# Nanobody substitutions against a bacterial cupin domain-containing protein

The target is a bacterial cupin domain-containing protein: MIPIISAHSAKGAFFKVLATTEKSQVAVMTLEPGEDSGEGDIHTGDQVIYILEGEARVVVKDEEGIARKGDVTVIPAQSPHRIYNNVGATLFFLSFYSSPEY

The starting nanobody, numbered sequentially rather than by an antibody scheme, is: QVQLVESGGGSVQAGGSLRLSCAASGQTRRILAMGWFRQAPGKEREGVAALLVGGDITYYADSVKGRFTVSLDNAKNTVYLQMNSLKPEDTALYYCAAGKRFRRGRLPESYVNYWGQGTQVTVSA

Computed backbone of the complex, before any changes:
């Protein structure tokens, strides 16, 4: 059976893994205003982030940028990073990990 | 602040079963992983089982695979450890643990942010 999973059905949870295969992992995160993804995130593989709703301040090593609905950013392997919601609306985004991290 | 309260420990003969419970209260939204550690007298504390709160991913130490099952009741914010086919070697103080980090099948002790007080499990030969 081909898994077809609604990402939006998991909106609200801080972090929810939607699917895991041998080579891929997909999760979503919901950050309310003032929240962040947590300190000390470093992954052994790449992480692709796609913003579904809201605005993210994305910090990778010493650099940062703003990603909004429809934007994609790639966090390379072995990169310390943290995602912040510094605005007044909910931030909802999808992460793809190449390979599974969780 | 998160508070973890274990229950369900006790004494049982080898081959028996026990079920441990750990109720979490407080600000649990940021908890990614929950699990169980144990410490036998004179030994270092070791991880027994862990799960990802937001997924169907679990970890078991080799010494307990097939005998122990970790599970989560999200509605009660309670993690369980079902321990079957108990052996004298399983005798230990069992701690509930919760962490804001989880790494592919692992909740190492360095990732643990909150500990319970421990509940004793004693398995007689």
């Amino acid at each position: 059976m081909i898994p077809i999973i609604s990402a939006h059905s998991a909106k609200g949870a801080f972090f929810k893994v939607l699917a895991t295969t041998e080579k891929s992992q997909v999760a979503v995160m919901t950050l309310e205003p003032g929240e962040d993804s947590g300190e000390g995130d470093i992954h052994t593989g790449d992480q692709v982030i796609y913003i579904l709703e809201g605005e993210a301040r994305v910090v990778v090593k010493d650099e940062e940028g703003i990603a909004r609905k429809g934007d994609v950013t790639v966090i390379p392997a072995q990169s310390p990073h943290r995602i912040y919601n510094n605005v007044g609306a909910t931030l909802f985004f999808l992460s793809f990990y190449s390979s599974p991290e969780y | 602040q998160v508070q973890l309260v274990e229950s369900g420990g006790g004494s049982v003969q080898a081959g028996g079963s026990l079920r441990l419970s750990c109720a979490a209260s407080g600000q649990t939204r940021r908890i990614l992983a929950m699990g169980w550690f144990r410490q036998a007298p004179g030994k270092e504390r070791e991880g027994v089982a862990a799960l990802l709160v937001g997924g169907d991913i679990t970890y078991y130490a080799d010494s307990v695979k097939g005998r122990f099952t970790v599970s989560l009741d999200n509605a009660k914010n309670t993690v369980y450890l079902q321990m079957n086919s108990l052996k004298p070697e399983d005798t230990a103080l069992y701690y509930c643990a919760a962490g804001k980090r989880f790494r592919r099948g692992r909740l190492p002790e360095s990732y643990v942010n909150y500990w319970g007080q421990g509940t004793q499990v004693t398995v007689s030969a």

All structures and binding effects described here are predicted by computation, and none has been measured.

Variant 1. K100E reverses the charge of binder Lys100, a CDR3 residue with no lasting contact to the target. The modelled interface deteriorates, and the starting design remains the template. Glu100 does not engage the target either, so direct contacts do not explain the loss.

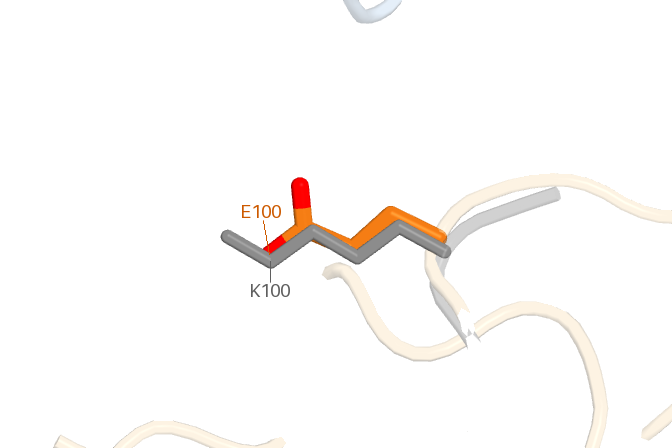
K100E, with the old side chain in gray and the new in orange; target residues, blue in the close-ups, are too distant to appear here. In every panel, a dashed line is a polar contact in that particular model; some don't hold up in repeat predictions, and the text doesn't count them.

Variant 2. R29N replaces binder Arg29 in CDR1, which hydrogen-bonds to the backbone of target Gly12 and Thr30, lies against Phe14 and Glu35, and forms a salt bridge with Glu35. The modelled interface deteriorates sharply, and the substitution is dropped. The variant cannot be placed reliably on the target, so its contacts are unknown. A short, neutral asparagine probably lacks both the reach and the charge that this site favors.

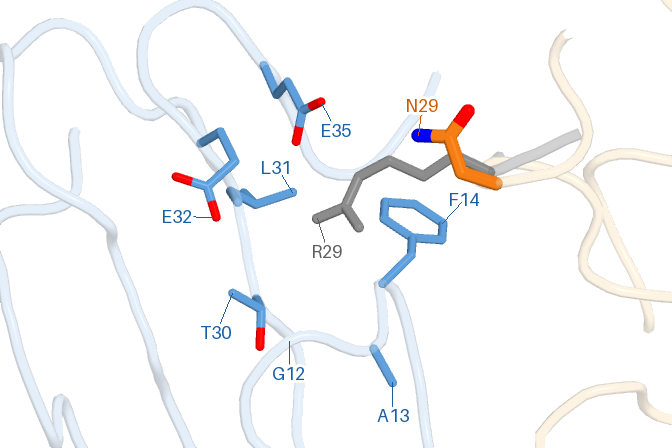
R29N beside target Gly12, Phe14, Thr30 and Glu35.

Variant 3. G54W puts a tryptophan in CDR2, where the backbone of binder Gly54 hydrogen-bonds to that of target Val17. The result is a poorer modelled interface, and the template stands. Trp54 rests against target Phe15 and Lys16, but the backbone bond is gone and binder Leu32 loses target Phe14. The bulky ring appears to disturb the fit of the surrounding loops.

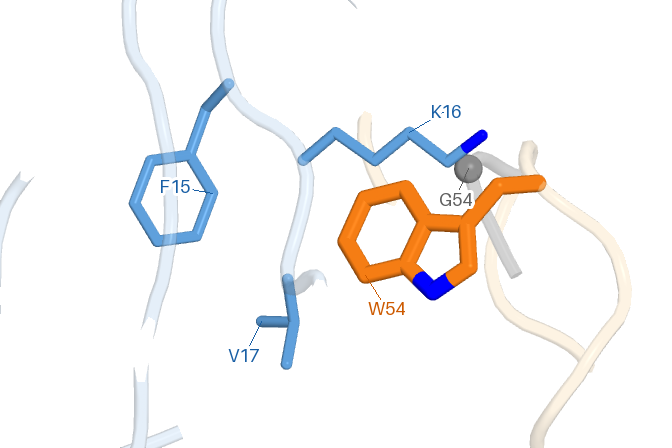
G54W near target Phe15, Lys16 and Val17, with the old binder laid onto the new pose.

Variant 4. L32I exchanges binder Leu32, which sits in CDR1 against target Phe14 and Phe15, for its isomer. The modelled interface improves, and this variant becomes the template. Ile32 meets the same aromatic residues, so the contacts alone do not account for the gain. Branching closer to the backbone may suit the shape of this hydrophobic patch.

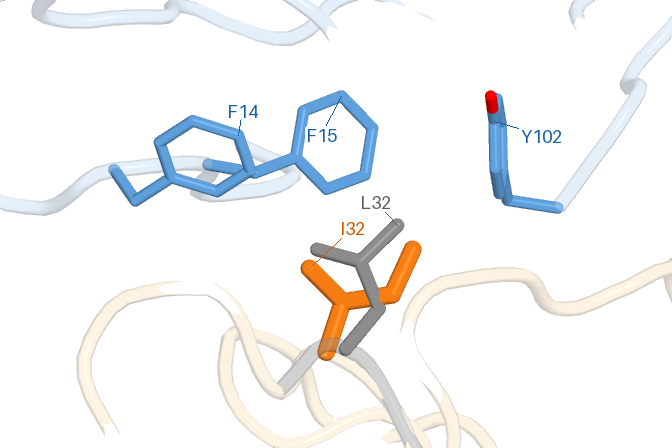
L32I with target Phe14, Phe15 and Tyr102.

Variant 5. V112I slightly enlarges binder Val112, a CDR3 residue without a persistent target partner. This improves the modelled interface, and Ile112 joins Ile32 in the template. The new residue also stays off the target, but binder Arg103 gains a salt bridge to target Asp41 and settles against target Tyr102. The effect is probably indirect, with the larger side chain helping to position CDR3.

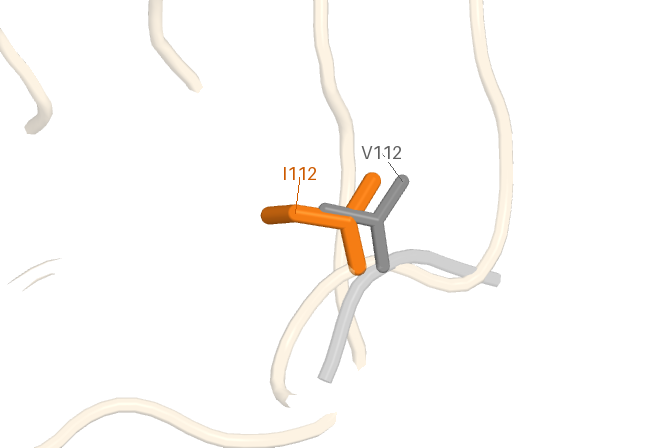
V112I, with no target residue near enough to draw.

Variant 6. F102K places a flexible cation at binder Phe102 in CDR3, whose ring lies against target Tyr102. The modelled interface deteriorates, so the template keeps phenylalanine. Lys102 contacts target Phe15 and Tyr102 and forms a salt bridge with Asp41, while binder Arg103 loses its own bridge to that aspartate. Binder Leu52 and Ile57 also part from target Val17. The new ion pair seems only to replace an existing one, at a cost in packing.

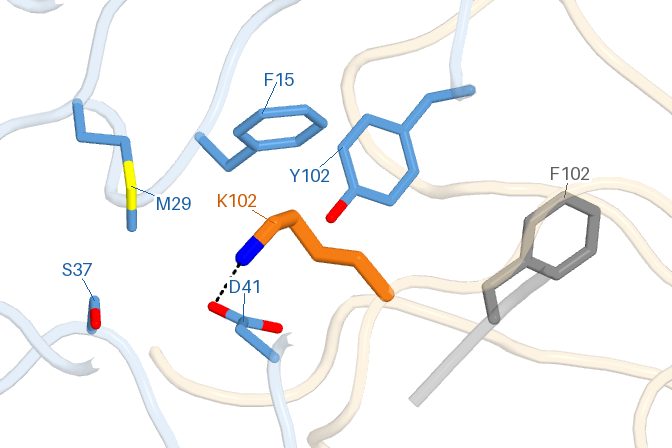
F102K among target Phe15, Met29, Ser37, Asp41 and Tyr102, with the old binder laid onto the new pose.

Variant 7. F102I swaps the same binder ring, the partner of target Tyr102, for a branched aliphatic side chain. The modelled interface worsens, and the variant is set aside. Ile102 still reaches the tyrosine, but binder Arg103 loses its salt bridges to target Asp41 and Glu101, along with its packing against Glu101. Hydrophobicity alone seems insufficient here, and the phenyl ring may help hold the neighboring arginine in place.

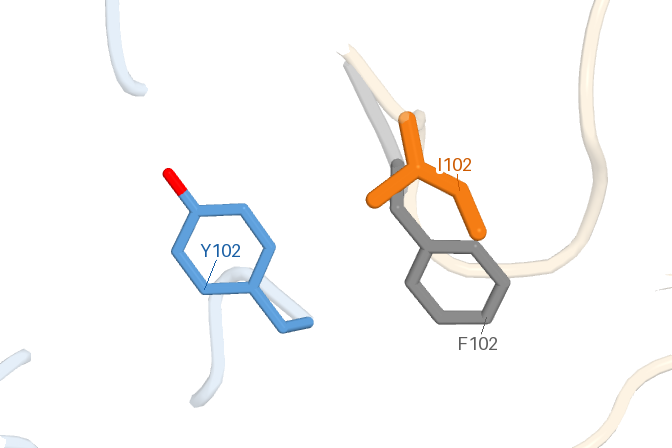
F102I next to target Tyr102.

Variant 8. R30Q removes the charge of binder Arg30 in CDR1, which leans on target Phe14 and hydrogen-bonds to the backbone of Asp36. With glutamine the modelled interface deteriorates, and Arg30 stays. Gln30 keeps the Phe14 contact but not the hydrogen bond. It is probably too short to make both, and a neutral side chain may be less suited to this acidic target loop.

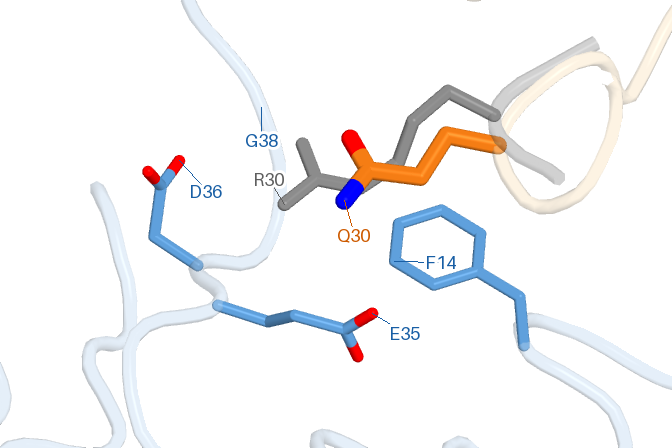
R30Q alongside target Phe14, Glu35, Asp36 and Gly38.

Variant 9. F102N introduces a small polar amide where binder Phe102 meets target Tyr102. The modelled interface deteriorates, leaving the template as it is. Asn102 only grazes the tyrosine, and binder Arg103 gives up its salt bridge to target Asp41 and its packing against Glu101 and Tyr102. This again suggests that the ring both supplies a contact surface and supports the adjacent arginine.

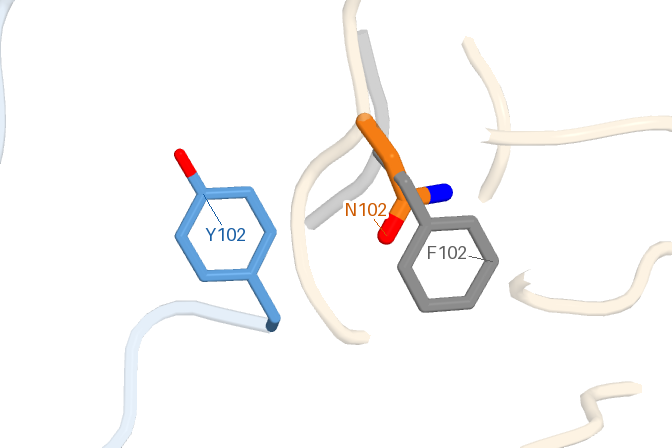
F102N and target Tyr102.

Variant 10. I57S puts a small hydroxyl-bearing residue in place of binder Ile57, which lies in CDR2 against target Val17 and Tyr102. The modelled interface improves, and Ser57 is carried forward with Ile32 and Ile112. The serine hydrogen-bonds to the backbone of target Tyr102, while the isoleucine's packing disappears and binder Leu52 leaves target Val17. Satisfying a polar backbone group at the end of the target chain apparently outweighs the lost hydrophobic contact.

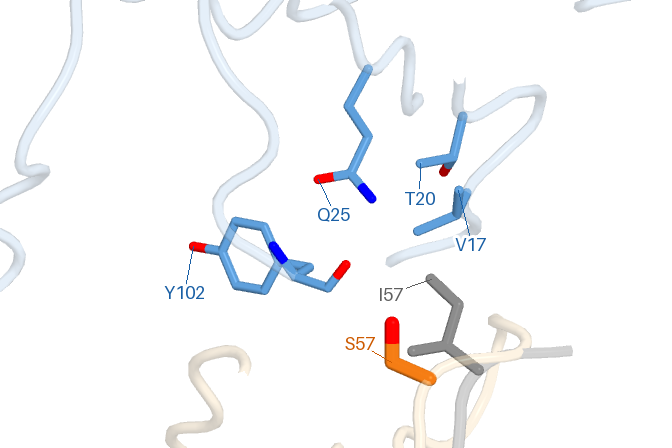
I57S with target Val17, Thr20, Gln25 and Tyr102.

Variant 11. G54F adds an aromatic side chain at binder Gly54, the backbone partner of target Val17. Relative to the template, the modelled interface deteriorates, and glycine is retained. Phe54 preserves the backbone bond and rests on target Lys16. Nearby, binder Leu52 trades target Phe15 and Tyr102 for Val17, and binder Ile32 picks up Phe15. Since the bond survives here, a likelier common cause for the tryptophan and phenylalanine results is that bulk rearranges the neighboring packing.

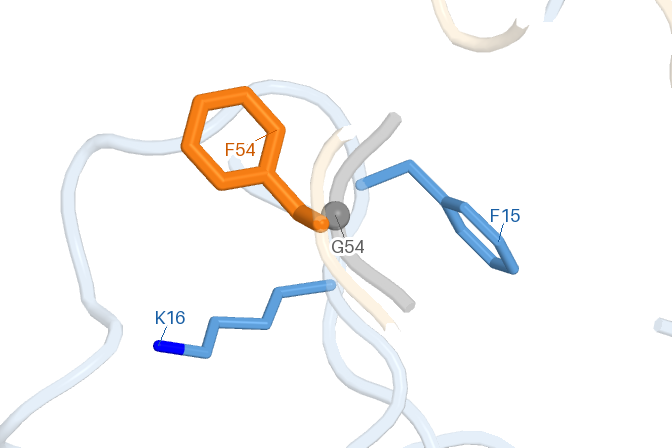
G54F beside target Phe15 and Lys16.

Variant 12. G55E gives an acidic side chain to binder Gly55, a CDR2 residue that only brushes target Val17. A large deterioration of the modelled interface follows, and the substitution is discarded. Glu55 lies against target Lys16 and Val17, forms a salt bridge with Lys16 and hydrogen-bonds to the Val17 backbone. However, the bonds from binder Gly54 to target Val17 and from binder Ser57 to target Tyr102 both vanish. Glycine may permit a loop shape that matters more than the added contacts.

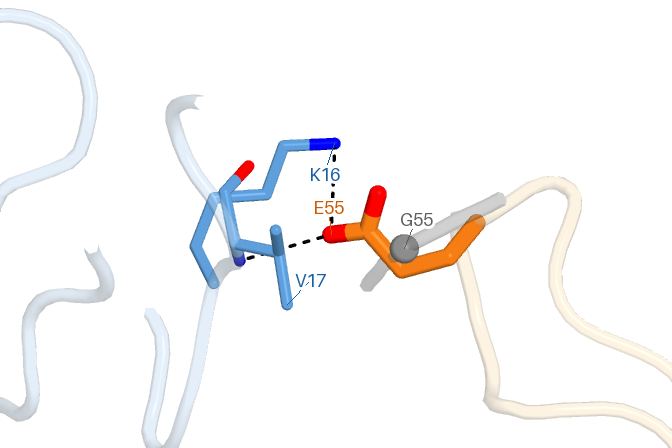
G55E near target Lys16 and Val17.

Variant 13. R104N shortens binder Arg104 in CDR3, which runs along target Pro100, Glu101 and Tyr102 and shares a backbone hydrogen bond with Glu101. The modelled interface is essentially unchanged, and the template keeps arginine. Asn104 retains the backbone bond and the tyrosine contact. These may be what counts at this position, with the charge and remaining packing adding little.

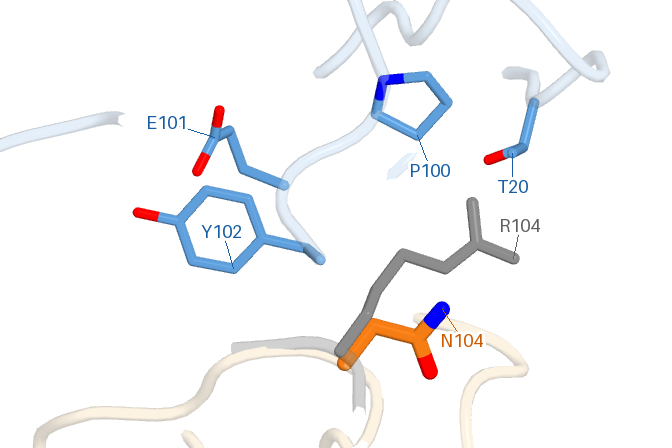
R104N with target Thr20, Pro100, Glu101 and Tyr102.

Variant 14. L52I moves the branch point of binder Leu52, a CDR2 residue in contact with target Phe15 and Tyr102. The modelled interface deteriorates, so leucine stays. Ile52 keeps both partners, and binder Arg104 even gains a hydrogen bond to the backbone of target Tyr102. The contacts do not explain the result, but it shows that an exchange favored at binder position 32 need not transfer to another site.

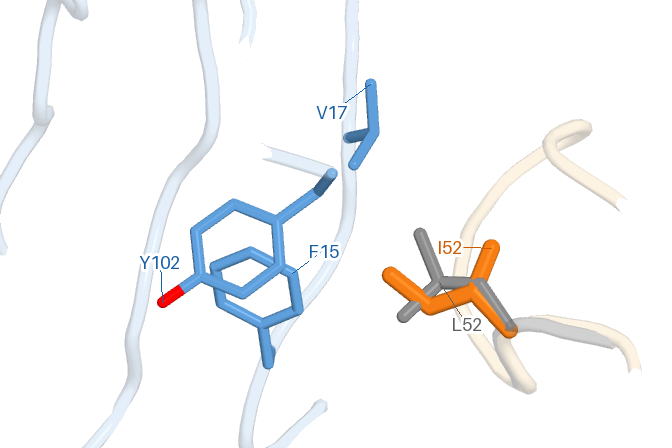
L52I among target Phe15, Val17 and Tyr102.

Variant 15. F102G removes the side chain that binder Phe102 presents to target Tyr102. The variant has a poorer modelled interface and is not kept. Gly102 makes only marginal contact with the tyrosine. Although binder Ile32 gains target Phe15, Leu52 loses it, Ser57 loses its hydrogen bond, and Arg103 no longer pairs with target Asp41. That salt bridge disappears with lysine, isoleucine, asparagine and glycine alike, supporting the inference that Phe102 organizes this part of CDR3.

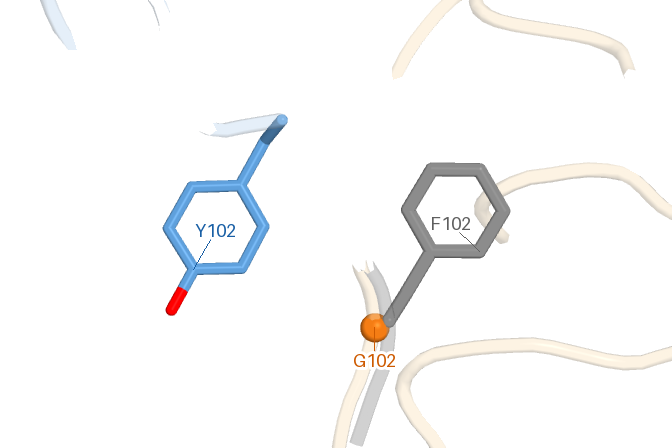
F102G shown with target Tyr102.

Variant 16. R29N is now made in the template carrying Ile32, Ser57 and Ile112. Binder Arg29 still bonds to the backbone of target Gly12 and Thr30, lies against Phe14 and Glu35, and pairs with the charge of Glu35. The modelled interface deteriorates, though less severely than in variant 2, and arginine is retained. Asn29 merely skims target Phe14 and makes none of the polar contacts, consistent with a need for length and positive charge.

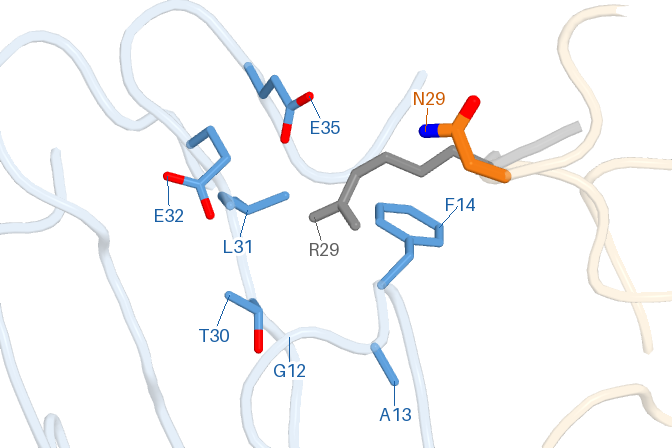
R29N in the current template, near target Gly12, Phe14, Thr30 and Glu35.

Variant 17. V53L lengthens binder Val53, a CDR2 residue in glancing contact with target Phe15. The modelled interface holds about level, and the template is left alone. Leu53 has no stable target contact, which suggests that neither side chain contributes much directly.

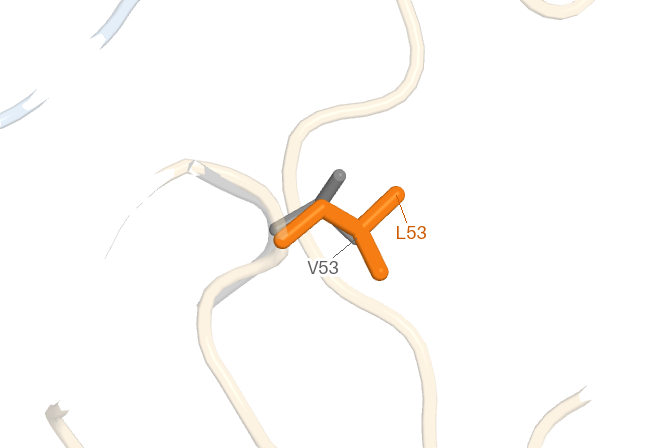
V53L, with no target residue within drawing distance.

The best design overall is variant 10, which combines L32I, I57S and V112I. Its interface is confidently predicted and greatly improved over that of the starting nanobody.

Its sequence is: QVQLVESGGGSVQAGGSLRLSCAASGQTRRIIAMGWFRQAPGKEREGVAALLVGGDSTYYADSVKGRFTVSLDNAKNTVYLQMNSLKPEDTALYYCAAGKRFRRGRLPESYINYWGQGTQVTVSA

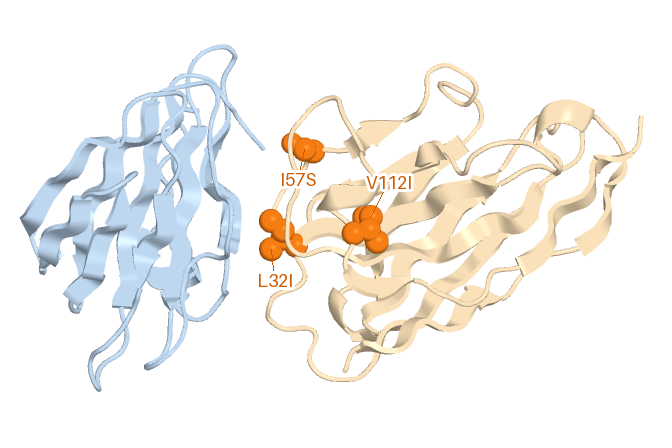
The whole final complex, with the target in pale blue, the binder in pale orange and the side chains that differ from the start as orange spheres.

Against this target, the predictions favor a hydrophobic center flanked by arginines. In CDR1, long cationic side chains at positions 29 and 30 lie against target Phe14, bond to the target backbone and pair with Glu35 and Asp36. Isoleucine is preferred at binder position 32 against target Phe14, and leucine at 52 against target Phe15 and Tyr102. In CDR3, Phe102 meets target Tyr102 and appears to support Arg103, which in the final model bridges to target Asp41 and Glu101 and hydrogen-bonds to His43, Tyr102 and the Ile42 backbone. Arg103 is never itself substituted, so its importance is inferred, as is the indirect help it receives from binder Ile112.

In CDR2, the predictions favor small residues along the target backbone: glycine at 54 and 55, and a hydrogen-bonding serine at 57. Asparagine at binder position 104 and leucine at 53 are tolerated without gain. The changes to avoid are shorter neutral residues at 29 or 30, replacement of Phe102, isoleucine at 52, aromatic bulk at 54, and glutamate at 55 or 100. A new contact, even a salt bridge, can accompany weaker predicted binding when neighboring interactions are lost.